Side-chain substitutions in a nanobody against a Brevibacillus ABM domain protein

The target was an ABM domain-containing protein from Brevibacillus, or possibly one domain of it. Its site combined helices bearing tyrosines, aliphatic side chains and acids with neighbouring strands and a glutamate-rich stretch.

Target sequence: MFVKVYKYRIKPDREQEYLEIQKAAESIYERFVDKQSVHLKSKEDDSTWMEIHWYKDEPTYDQAVQLINEQEELQQLYREFMDILVSEENVLEENYLQVLRFVRFIHRE

Starting nanobody sequence: QVQLQESGGGLVQAGGSLRLSCAVSGIKSISSKNYWYRQAPGKQRELVAIIKRDGSTNYADSAKGRFTISRDNTKNTVYLQMDNLKPEDTAVYYCNAVIIDMLYWGQGTQVTVSS

Backbone model:
Amino acid sequence: MFVKVYKYRIKPDREQEYLEIQKAAESIYERFVDKQSVHLKSKEDDSTWMEIHWYKDEPTYDQAVQLINEQEELQQLYREFMDILVSEENVLEENYLQVLRFVRFIHRE
Amino acid sequence: QVQLQESGGGLVQAGGSLRLSCAVSGIKSISSKNYWYRQAPGKQRELVAIIKRDGSTNYADSAKGRFTISRDNTKNTVYLQMDNLKPEDTAVYYCNAVIIDMLYWGQGTQVTVSS
Repeated sequence: MFVKVYKYRIKPDREQEYLEIQKAAESIYERFVDKQSVHLKSKEDDSTWMEIHWYKDEPTYDQAVQLINEQEELQQLYREFMDILVSEENVLEENYLQVLRFVRFIHRE
Repeated sequence: QVQLQESGGGLVQAGGSLRLSCAVSGIKSISSKNYWYRQAPGKQRELVAIIKRDGSTNYADSAKGRFTISRDNTKNTVYLQMDNLKPEDTAVYYCNAVIIDMLYWGQGTQVTVSS
């Protein structure tokens, strides 16, 4: 799997708005793009967040980029997201290949 | 605010060379994918070259062997070296980049190749 990791800081008191933006964006993506994602809030810094997105392959990620550029609603959500960042310049973005994955349900032991 | 600015265009004689630059400002994240496109008057915009963050490249048939795309991550800048230019290479050249899931376009730079 092709994996995108994002890390950034959001403005104070904008967490609820951040969550609404992310939920709205994901509800659009899920109709068109096959991916999984998680959003993580740092326990050490209340402003710091991480996103991890799993795509089948890199062409599937390229499809997601194309979708945002064809959809005015996604473009608007993207602008709103950029507005809540502490600094647009300081968004970390990294690409990974998933090598190993373990999936366990601890209550099934 | 993220901005892409092309430079290095101009008038050149057939057989000559030009180096186009595309500088990215307003963000520290480097592009995951960069493109050069061109559009001649009355024609559709066409892809010229692609470079990915991992350094892999792709070229349109019309550019292979004559054009080289490259990037300098320390300057957040992408280049198109164009050699052995022909009159049919005359066009406005645009840089395009994917940065944090968004496509950005530059304003374009004119390349004119005289015979």

All structures and outcomes described here were computed, and none was measured. Residues are numbered sequentially along each chain, not by an antibody scheme.

In the starting model, binder K33, K52 and R53 formed salt bridges with target D62, E58 and E93, respectively. CDR1 also met the backbone of target E89 and V91, while CDR3 lay against target Y6, Y61, V65, Y78 and their neighbours. Each design was built on the best one so far, the incumbent, and compared with it.

1. L103Y, in CDR3, ranked better than the starting nanobody and was carried forward. Like leucine, tyrosine rested on target V65 and N69, and a backbone-mediated hydrogen bond with N69 appeared. The broader ring may have covered this helical surface more fully.

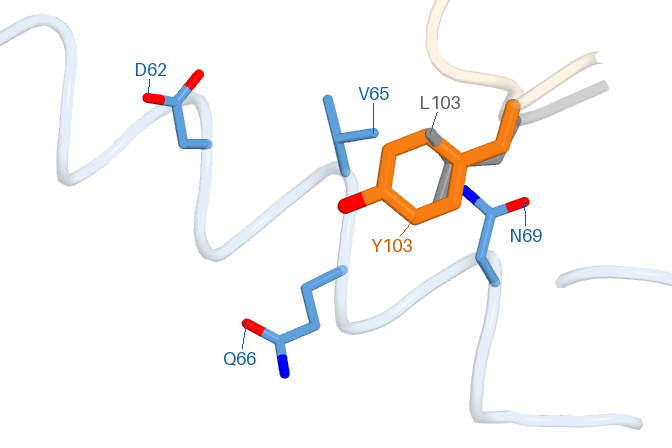
L103Y is shown with the old side chain gray, the new one orange, and target D62, V65, Q66 and N69 blue. These views use one predicted model apiece and draw its polar contacts as dashes; only those that persist from model to model count as bonds in the text.

2. D101F, in CDR3, came out far behind in the prediction and was discarded. Aspartate had hydrogen-bonded to target Y6 and Y61, which a phenyl ring cannot do. Losing those bonds is a plausible cause, but the variant could not be placed reliably on the target.

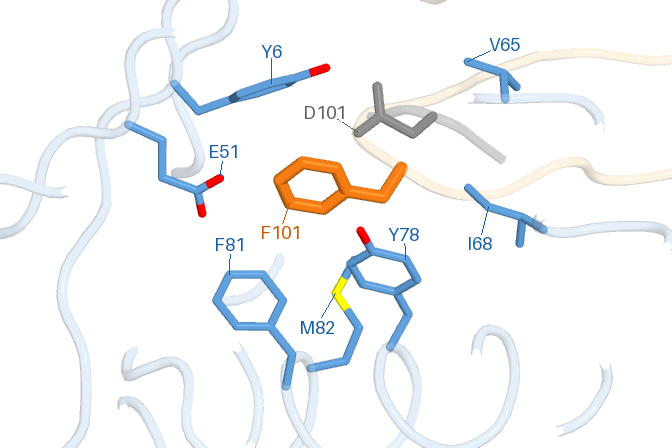
D101F is shown among target Y6, V65, I68, Y78 and F81.

3. With K52Q/M102T, in CDR2 and CDR3, computed binding went down, and neither substitution was kept. Glutamine gave up the salt bridge to target E58, while threonine, like methionine, touched target Y78. Either the lost charge or the shorter side chain at 102 could have been responsible.

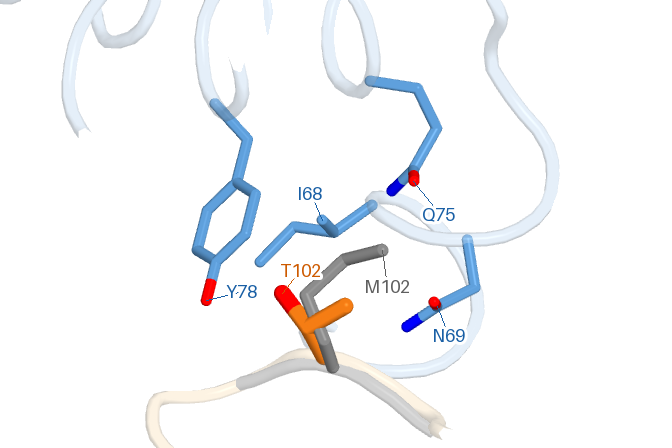
M102T is shown beside target I68, N69, Q75 and Y78.

4. D101Y was predicted to bind far worse, so aspartate stayed. Tyrosine lay against target Y6, E51 and Y78 and hydrogen-bonded to E51, but the bonds to target Y6, Y61 and N69 disappeared. Both aromatic replacements had now fared badly, suggesting that this position needed a compact hydrogen-bond acceptor.

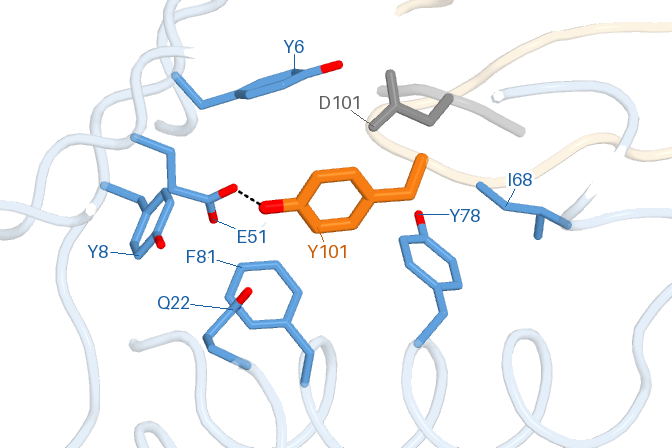
D101Y is shown among target Y6, E51, Y78 and F81.

5. S29Q, in CDR1, strengthened predicted binding and joined L103Y in the incumbent. Serine had hydrogen-bonded to the backbone of target V91. Glutamine kept that bond, reached the backbone of target E88 and E89, and leaned on E89. Its greater length probably brought more of this exposed main chain within range.

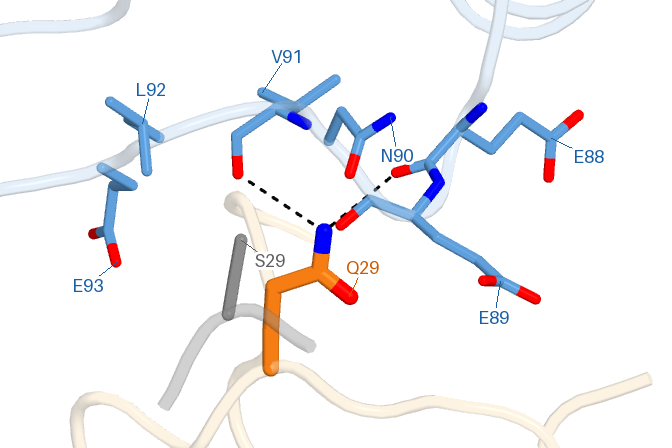
S29Q is shown alongside target E88, E89, N90 and V91.

6. R53N, in CDR2, ranked worse and was dropped. Arginine had held target E93 through both a salt bridge and a hydrogen bond to its backbone, whereas asparagine only grazed target N95. The short, neutral amide apparently lacked the reach and charge to replace it.

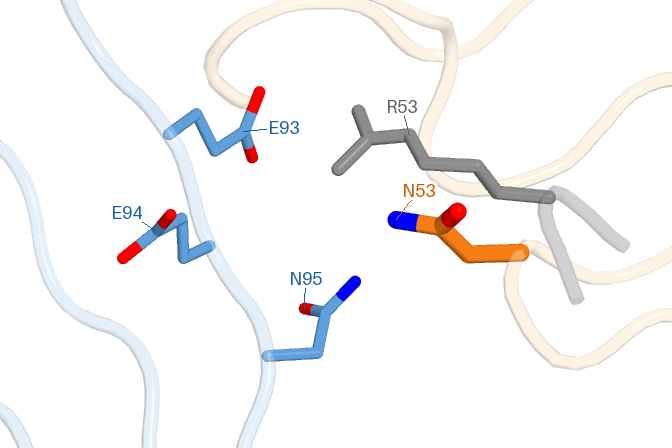
R53N is shown near target E93, E94 and N95.

7. Q29I sent computed binding sharply down, leaving the incumbent in place. Isoleucine, whose side chain cannot form glutamine's hydrogen bonds, found no lasting contact. The nanobody also shifted: binder K33 and K52 lost their salt bridges to target E58, while binder R53 paired with target E58 and D62. A polar residue at 29 may therefore have helped set the orientation.

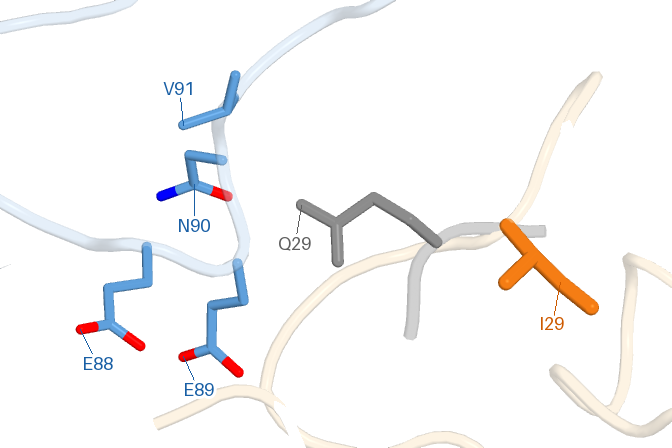
Q29I is shown beside target E88, E89, N90 and V91.

8. Y103N ranked far worse and was not kept. Tyrosine had spread across target V65, Q66 and N69. Asparagine hydrogen-bonded to Q66 and the backbone of V65 but stayed packed only against N69. The new polar bonds seemingly could not make up for the surface the ring had covered.

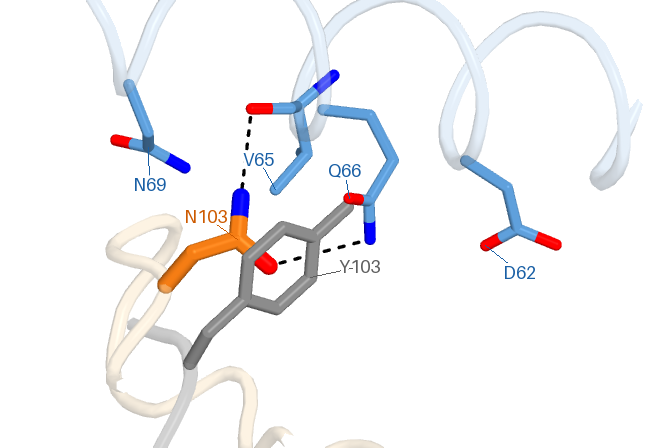
Y103N is shown against target D62, V65, Q66 and N69.

9. For Y103D, predicted binding was much weaker, and tyrosine remained. Aspartate touched only target N69, giving up target V65 and Q66. This again pointed to lost packing, perhaps aggravated by bringing a negative charge to an acidic helix.

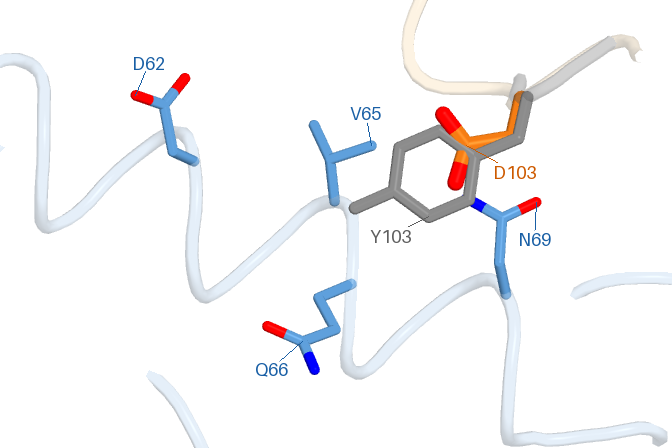
Y103D is shown against target D62, V65, Q66 and N69.

10. I100G/Y103F, both in CDR3, came out behind in the prediction and was set aside. Glycine lost isoleucine's contact with target V91, and its backbone bonded to target E93 instead of Y78. Phenylalanine reproduced the contacts of tyrosine. The missing side chain at 100 was thus the likelier cause, although neither substitution was tested alone.

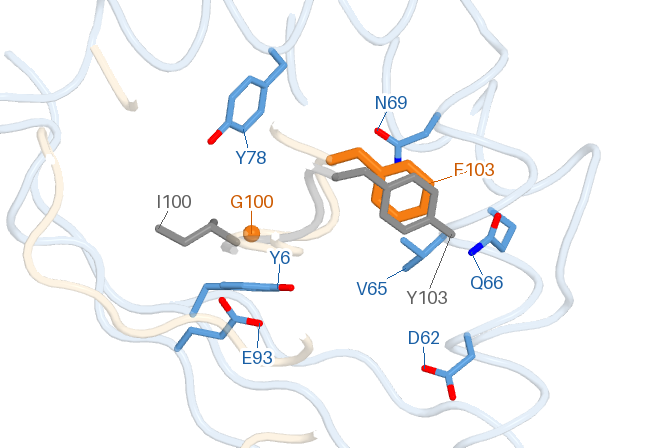
I100G/Y103F is shown with target Y6, V65, Q66, N69, Y78 and E93.

11. Q29K left computed binding about level, so glutamine was retained. Lysine still lay against target E89 and bonded to the backbone of target V91, though no longer to that of E88 or E89. Those extra bonds appeared dispensable, or were offset by a new main-chain bond between binder K28 and target E89.

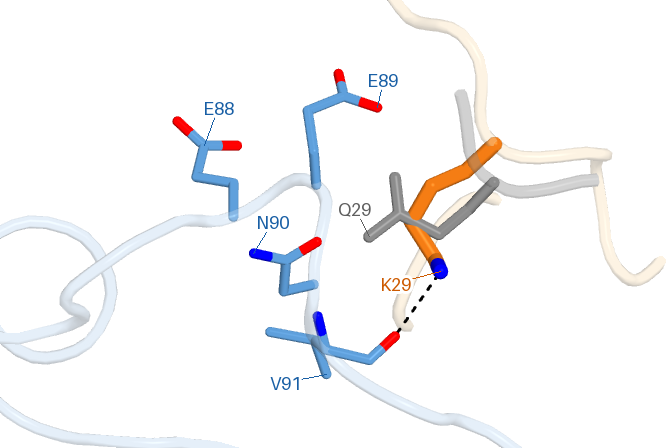
Q29K is shown alongside target E88, E89, N90 and V91.

12. I99F, in CDR3, ranked about the same as the incumbent and was not adopted. Isoleucine had only brushed target Y78, and phenylalanine merely skimmed target Y78, E88 and V91. The added hydrophobic bulk presumably found little to bury itself against.

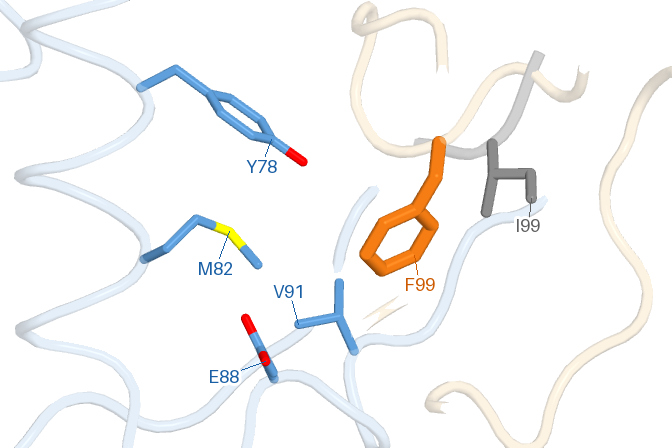
I99F is shown near target Y78, M82, E88 and V91.

13. I100E fell far behind in the prediction and was rejected. Isoleucine had rested on target V91, with its backbone bonded to target Y78. No dependable pose emerged for the variant, so its contacts are unknown. A carboxylate would be expected to fit poorly between hydrophobic side chains and target E93.

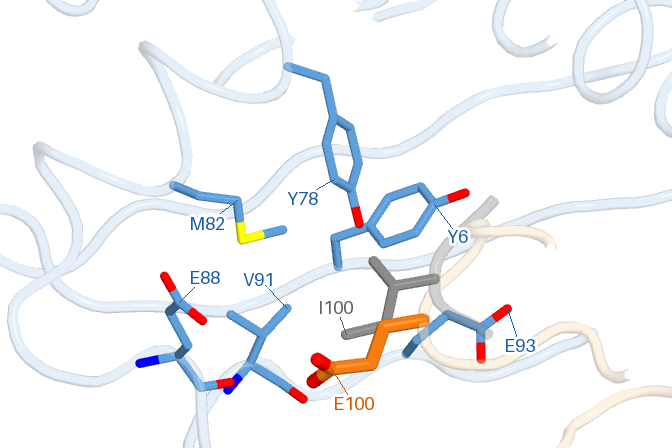
I100E is laid onto the earlier design's pose, with target Y6, Y78, M82, V91 and E93.

14. I100M was predicted to bind better and entered the incumbent. Methionine kept the contact with target V91 and extended to target Y6, Y8 and F81, while its backbone bond moved from target Y78 to E93. A flexible, unbranched chain probably reached further into this aromatic pocket. The gain came even though binder Q29 lost its bonds to the backbone of target E88, E89 and V91.

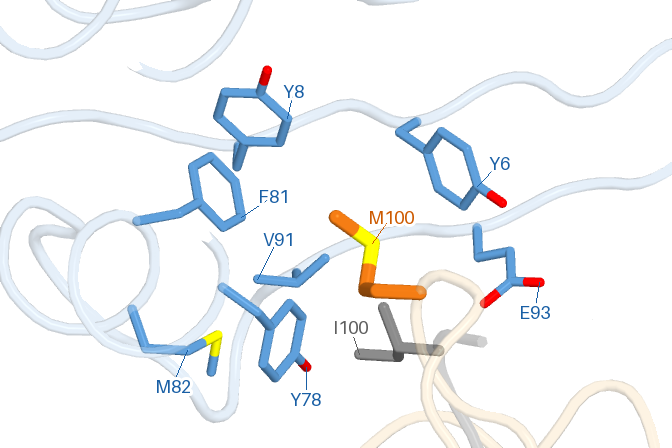
I100M is shown among target Y6, Y8, F81, V91 and E93.

15. With I99R, predicted binding was essentially unchanged, and the incumbent stood. Where isoleucine had scarcely met the target, arginine hydrogen-bonded to the backbone of target E88. Binder M100 meanwhile traded target Y8 for M82. As with phenylalanine, position 99 seemed tolerant but offered little alone.

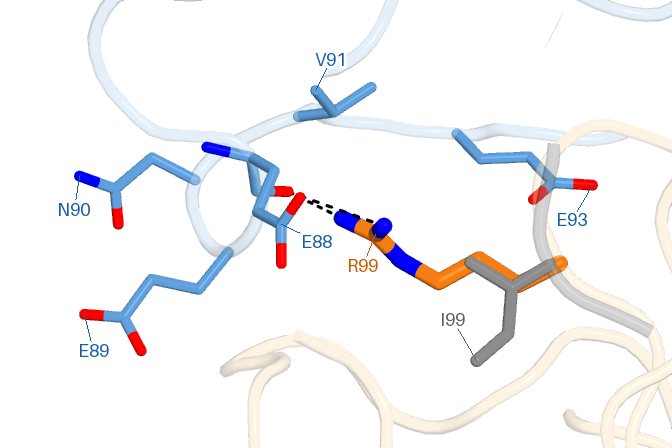
I99R is shown near target E88, E89, V91 and E93.

16. V98L/I99R, both in CDR3, came out ahead in the prediction, and both substitutions were kept. Valine had hardly reached target Y61 and V65, whereas the longer leucine settled against V65. Arginine again bonded to the backbone of target E88. Because I99R alone had changed little, the gain probably came from leucine, although it may have depended on the neighbouring arginine.

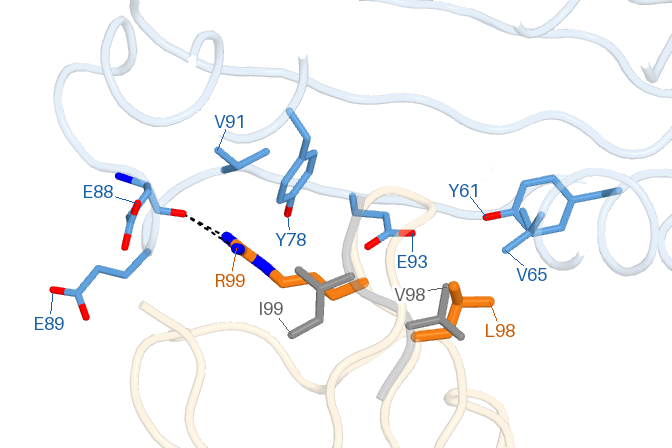
V98L/I99R is shown with target Y61, V65, Y78 and E88.

The best design overall carried S29Q/V98L/I99R/I100M/L103Y. It ranked far better than the starting nanobody, and its interface was predicted with confidence.

Final sequence: QVQLQESGGGLVQAGGSLRLSCAVSGIKQISSKNYWYRQAPGKQRELVAIIKRDGSTNYADSAKGRFTISRDNTKNTVYLQMDNLKPEDTAVYYCNALRMDMYYWGQGTQVTVSS

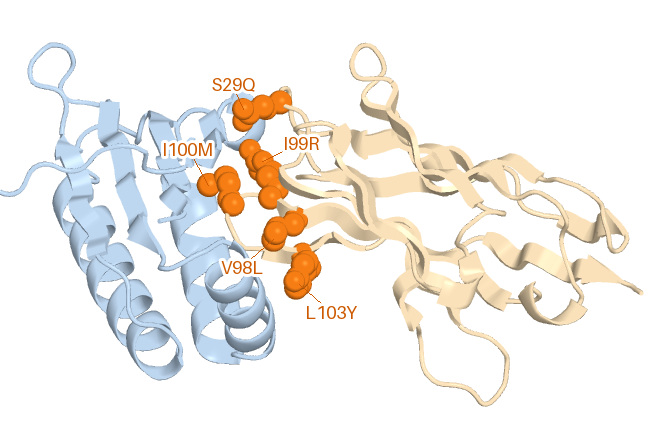
The whole final complex is shown with the target pale blue, the binder pale orange, and side chains that differ from the start as orange spheres.

For this target, the predictions favored a CDR3 that combined hydrophobic packing with a small polar anchor. That anchor was binder D101, which hydrogen-bonded to target Y6, Y29 and Y61 in the final model despite lying near the like charge of target E93. Binder position 100 did best with methionine, against target Y6, F81, M82 and V91. Position 103 favored an aromatic ring across target V65, Q66 and N69, and position 98 a leucine reaching V65. Position 99 accepted aliphatic, aromatic or basic side chains.

Around this core, the predictions favored a long hydrogen-bond donor, glutamine or lysine, at binder position 29, and positive charges facing target E58, D62 and E93. The evidence was clearest for binder R53, since K52 was changed only alongside M102 and K33 was never varied. They argued against aromatic rings at 101, glutamate and probably glycine at 100, small polar or acidic residues at 103, isoleucine at 29, and giving up the salt bridge at 53.